The target was ribosome-binding factor A from Chloroflexota.

Target sequence: MSKRIERINFTIRKELGTLLSENINDPRFSMMTSITNVDTSPDLSNAKIYVSIFGDENERMSSMEALYSASNRLRILLSKKIKIRKIPKLNFFLDNDLNYSSEMNDLIDNVIYQDNNKSTFSD

Starting minibinder sequence: DYYEELIEMAREIAIDRIDDAEENGMDPDLAAKFKRRVEDVIKNLDDLDAIIDGIFDVIEEVYDNQ

All structures and binding outcomes described here were computed, not measured.

The first step, L6A/R17Q, altered binder helix 1, where L6 had rested against target R73 and I76, and R17 had hydrogen-bonded to the backbone of target S79. The variant was a far poorer predicted binder than the starting design, which remained the baseline. A6 only grazed I76, and Q17 had no lasting partner. Lost hydrophobic packing was a plausible cause, although the two effects were not separated.

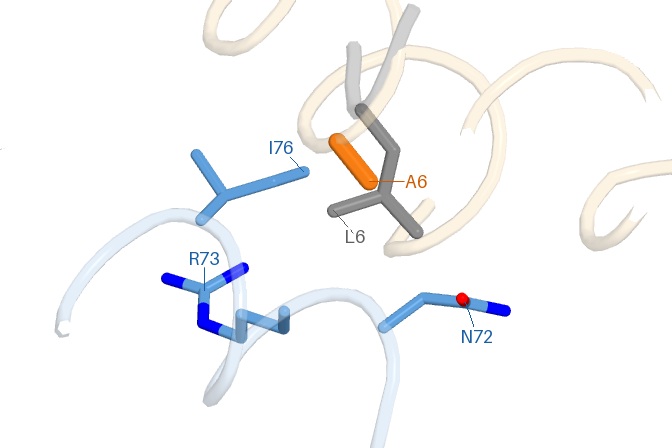
Binder replacement L6A, with the old side chain in gray, the new one in orange, and target R73 and I76 in blue. In every panel, a dashed line is a polar contact in that particular model; the description keeps to bonds found in a majority of the models.

L6F put an aromatic ring in place of the same leucine beside target R73 and I76. A large predicted loss followed. The binder could not be placed reliably on the target, perhaps because the rigid ring did not fit the space that leucine had filled.

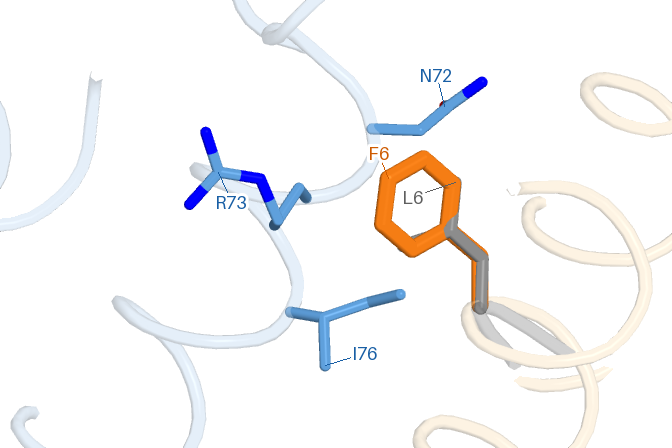
L6F, superimposed on the earlier design's pose, with target N72, R73 and I76.

L6Q/M9Y changed that leucine together with binder M9, which had lain against target I76 and L77. The pair came out far behind in the prediction. No reliable binding arrangement emerged; added polarity at position 6, added bulk at position 9, or both may have disrupted the hydrophobic patch.

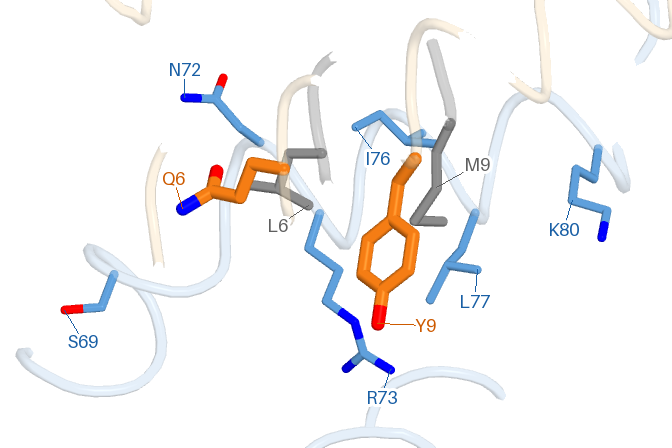
L6Q/M9Y near target R73, I76, L77 and K80.

In binder helix 3, E60N removed a glutamate that had formed salt bridges with target R85 and K86. Predicted binding was essentially unchanged, and the baseline was kept. N60 packed against K86 and hydrogen-bonded to the backbone of target I87. Among other shifts, binder D64 moved its salt bridge from R85 to K86, so rearrangement may have offset the missing charge.

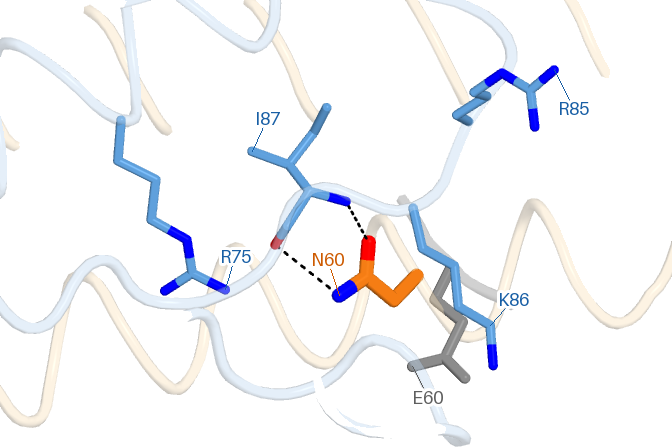
E60N with target R85, K86 and I87.

R17M replaced the arginine that had bonded to the target S79 backbone while lying near the similarly charged target K83. This replacement was expected to reduce affinity. M17 made no persistent contact with the target, and any relief of charge repulsion apparently brought no net benefit.

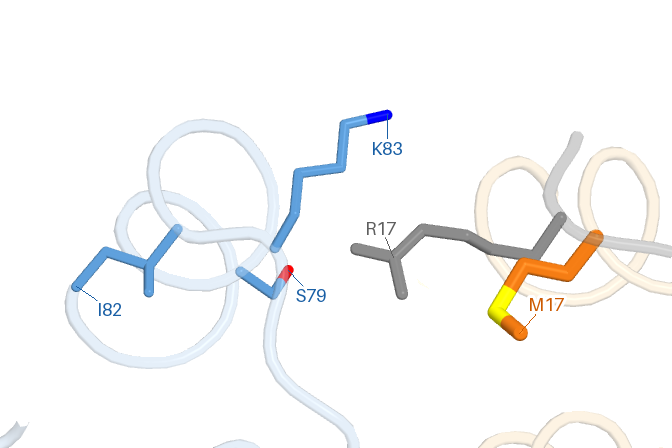
R17M beside target S79, I82 and K83.

Y3S/R17P exchanged the same arginine along with Y3, a helix 1 residue with no stable target contact. The prediction was about level with the baseline, which was retained. Neither new residue engaged the target. Because the S79 hydrogen bond disappeared here too, its loss alone could not explain the R17M result.

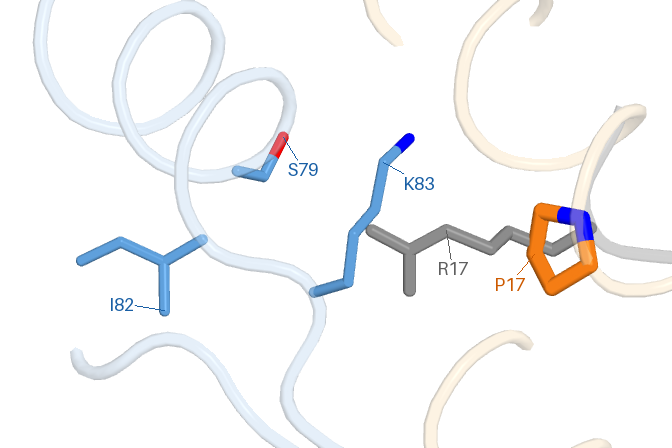
R17P with target S79, I82 and K83.

D49F replaced a helix 3 aspartate that had hydrogen-bonded to target N72. The variant scored far below the baseline in predicted binding. F49 lay against N72 without that bond, and the salt bridge between binder E60 and target K86 was lost. The N72 amide probably favored a polar partner.

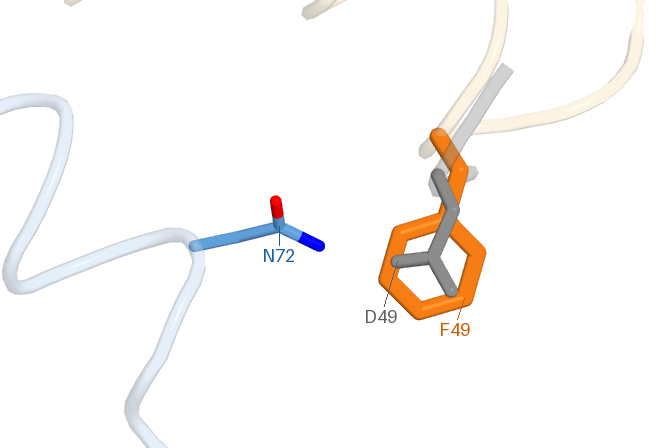
D49F next to target N72.

Y63V shortened a helix 3 side chain that had leaned on target R85. The result was a poorer predicted binder. V63 still touched R85, so the contacts offered no clear explanation, though a small branched group may cover arginine less well than a flat ring.

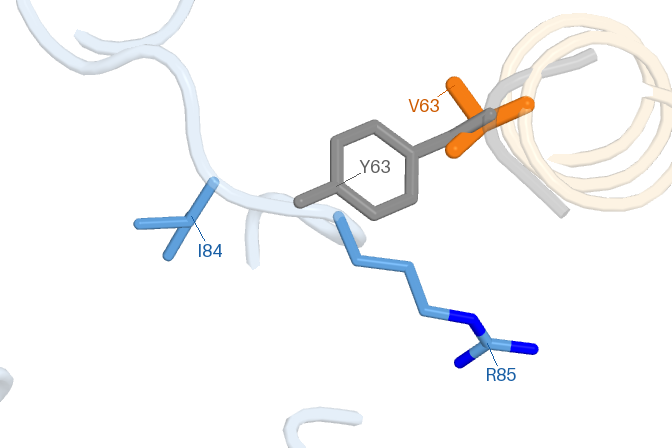
Y63V with target I84 and R85.

R17W/E60Y introduced aromatics where binder R17 had bonded to target S79 and binder E60 had paired with target R85 and K86. The predicted loss was large. W17 packed against target K83, while Y60 touched R85 and K86 and hydrogen-bonded to R85. The salt bridges from position 60 vanished, as did that from binder D64 to R85. Weaker charge pairing may have contributed, but neither replacement was tested alone.

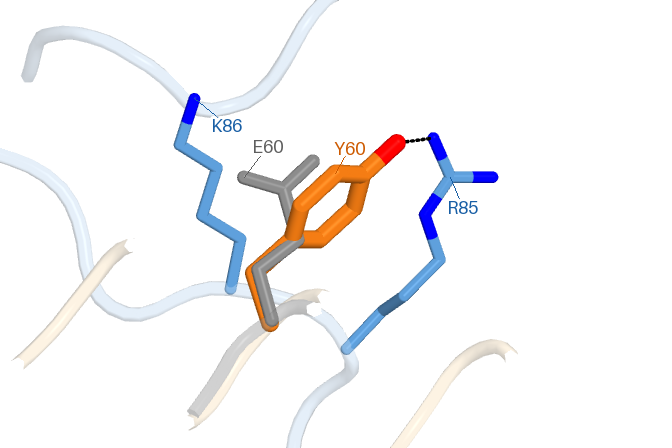
E60Y beside target R85 and K86.

Y3V/I52V changed the noncontacting binder Y3 and, in helix 3, I52, which had rested on target N72. Predicted affinity hardly moved, and the pair was not adopted. V3 stayed unengaged, V52 only brushed target N72, R75 and I76, and binder R17 gained packing against target K83. Neither original side chain appeared essential.

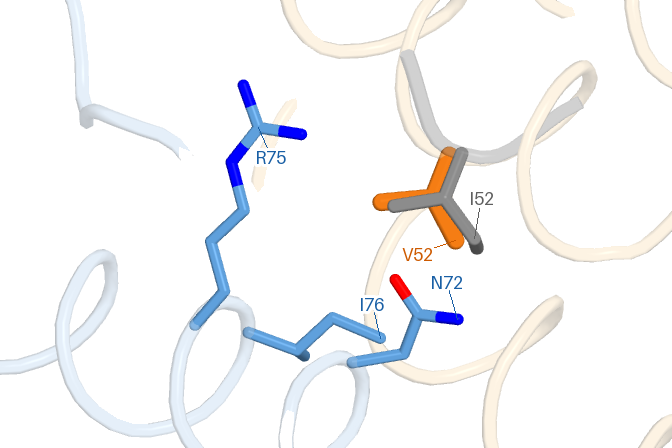
I52V with target N72, R75 and I76.

Y3R placed a positive charge at binder position 3, where tyrosine had lacked a regular partner. The variant was about even with the baseline in the prediction and was set aside. R3 likewise found no partner, although binder Y2 gained a hydrogen bond to the target S69 backbone. Position 3 seemed to lie outside the working interface.

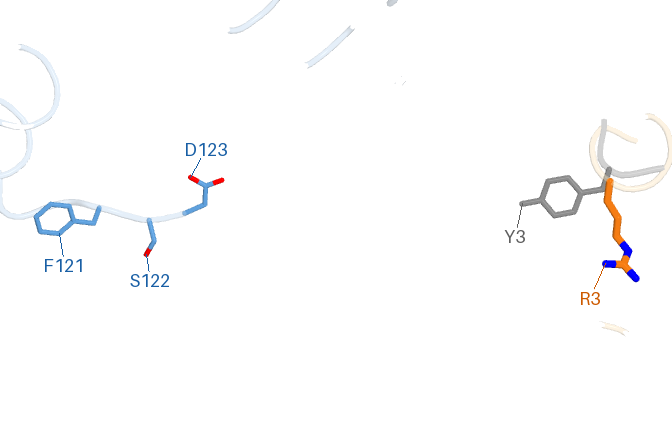
Y3R with target F121, S122 and D123.

I52V alone trimmed a carbon from the isoleucine that had contacted target N72. There was no appreciable predicted change, and the baseline stood. V52 kept the N72 contact, and binder R17 again settled against target K83. The extra carbon apparently contributed little.

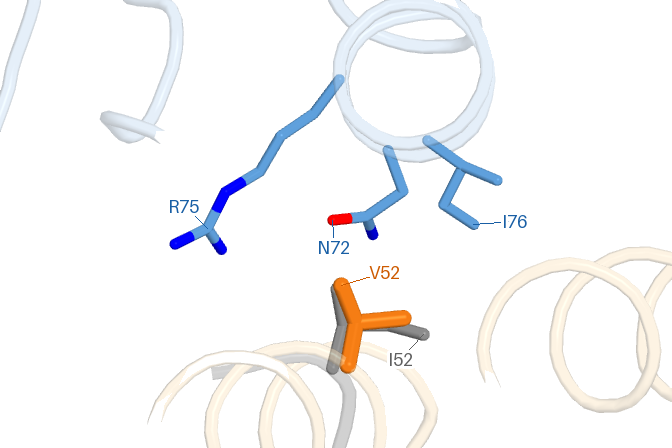
I52V near target N72, R75 and I76.

Y2E replaced a tyrosine at the start of helix 1 that had packed against and hydrogen-bonded to target R73. The variant was a better predicted binder and became the baseline. E2 formed a salt bridge with R73, and binder R17 gained packing against target K83. That packing had also appeared in neutral steps, making the new charge pair the likelier cause.

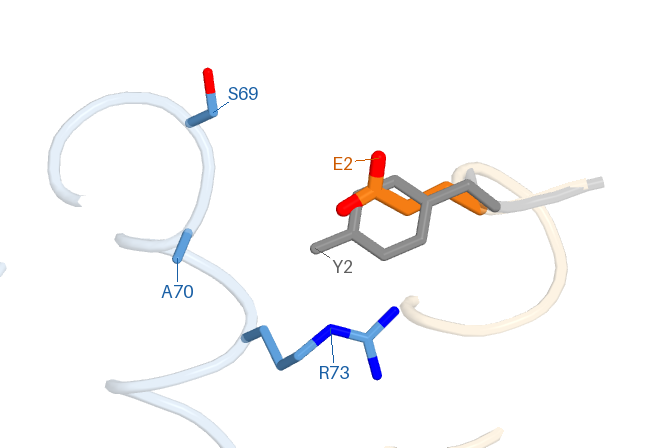
Y2E with target S69, A70 and R73.

On the Y2E background, D49L exchanged the aspartate bonded to target N72 for an aliphatic residue. It came out behind in the prediction. L49 scarcely reached N72, although binder I52 picked up contact with it. As with D49F, a nonpolar side chain presumably could not make up for the hydrogen bond.

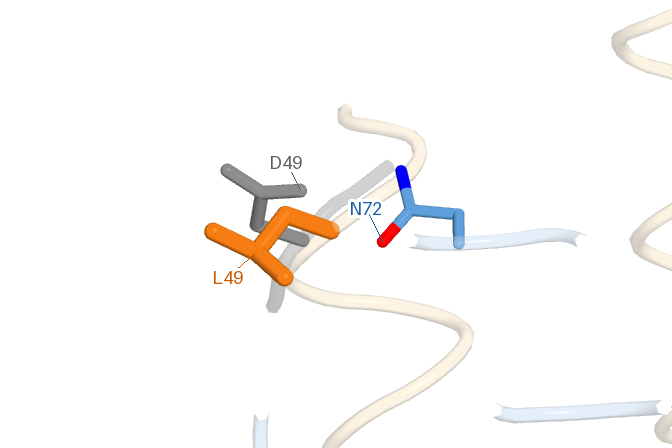
D49L beside target N72.

I13V/D20E altered two helix 1 residues: I13 had packed against target I76 and K80, whereas D20 had made no sustained contact. The pair gave a predicted gain and was carried into the baseline alongside Y2E. V13 retained only the K80 contact, and E20 formed a salt bridge with target K83. Glutamate's longer reach may explain the gain, but neither replacement was isolated.

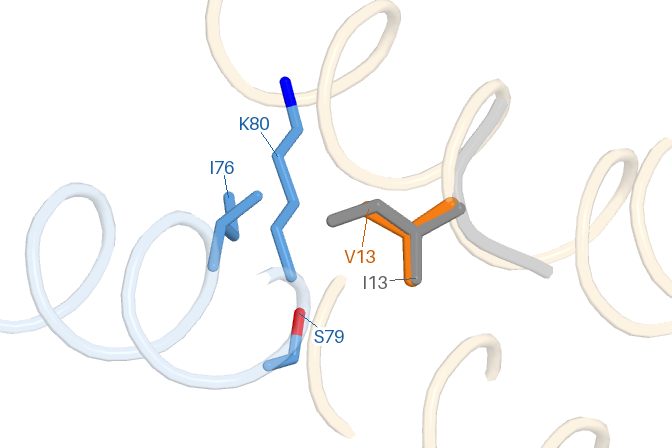
I13V with target I76, S79 and K80.

L6Y substituted tyrosine for the leucine seated against target R73 and I76. Relative to the updated baseline, it was expected to reduce affinity. Y6 contacted target N72 and R73 but not I76, and binder E2 lost its salt bridge to R73. The larger ring seemed unable to reproduce leucine's fit.

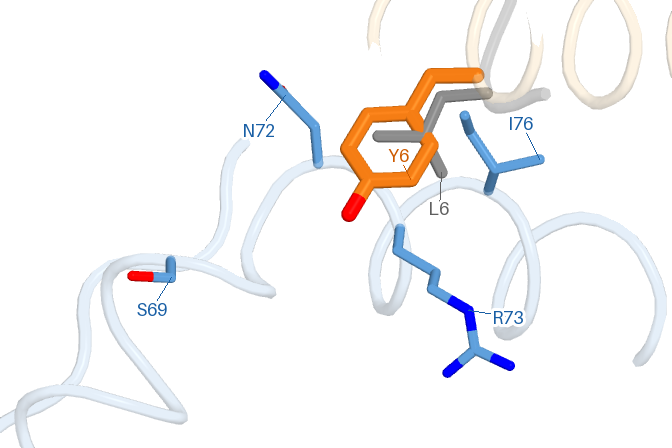
L6Y among target S69, N72, R73 and I76.

D53Q/E60K changed two helix 3 acids. D53 had formed salt bridges with target R75 and K89, while E60 had touched target R85 and K86 and paired with the former. The variant scored far below the baseline in the prediction. Q53 made only marginal contact with R75, as did K60 with R85. Neutralizing one charge and reversing another probably left the helix mismatched to this basic surface.

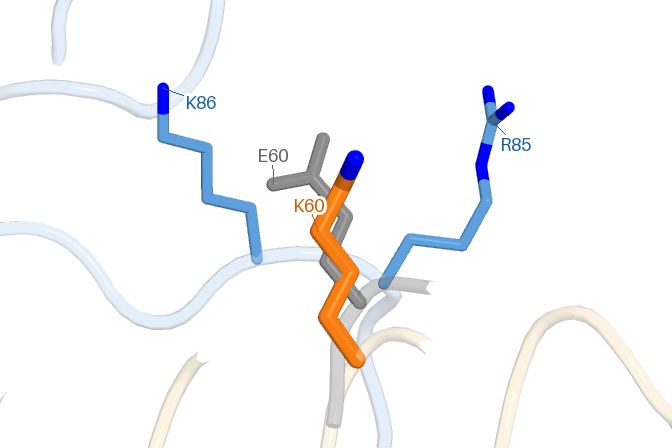
E60K with target R85 and K86.

Y63F removed the hydroxyl from the binder tyrosine, which in this baseline lay against target I84 and R85. Predicted binding stayed much the same, and tyrosine was retained. F63 preserved both contacts. Together with Y63V, this suggested that the ring mattered more than its hydroxyl.

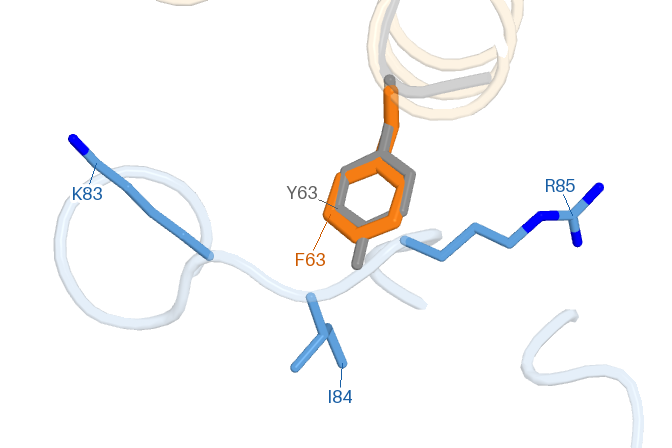
Y63F beside target K83, I84 and R85.

The best design overall carried Y2E/I13V/D20E. It was a far better predicted binder than the starting design, and its interface was modelled with confidence.

Final sequence: DEYEELIEMAREVAIDRIDEAEENGMDPDLAAKFKRRVEDVIKNLDDLDAIIDGIFDVIEEVYDNQ

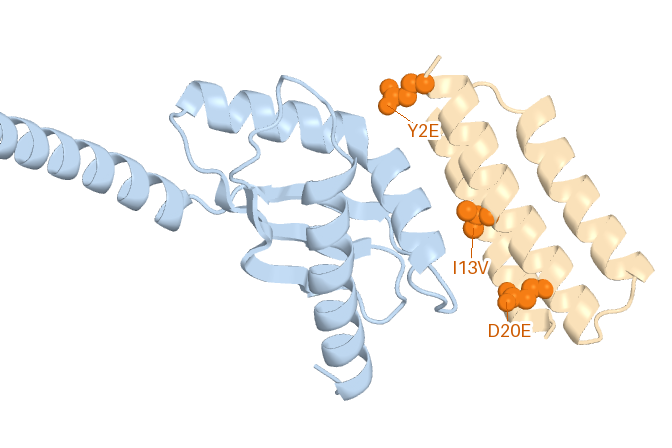
The final complex, with the target in pale blue, the binder in pale orange, and the Y2E/I13V/D20E side chains as orange spheres.

Taken together, the predictions favored a closely fitted hydrophobic center bordered by acidic side chains. Binder L6, M9, A10 and F56 covered target I76, with binder V13 against target K80, although A10 and F56 were never varied. Leucine was preferred at position 6: aromatics were poorer, as were the double replacements containing alanine or glutamine. Around this center, binder E2 and E5 paired with target R73, binder E20 with target K83, binder D53 with target R75 and K89, and binder E60 and D64 with target R85.

The predictions also favored a hydrogen-bonding aspartate at binder position 49, facing target N72, and an aromatic ring at position 63, against target I84 and R85. Binder position 3 was permissive, position 52 accepted valine, and position 60 accepted asparagine, while results at position 17 were mixed and nothing improved on arginine. The changes to avoid were those that altered the fit at position 6, made position 49 hydrophobic, removed the ring at position 63, or traded the helix 3 acids at positions 53 and 60 for a neutral and a basic residue together.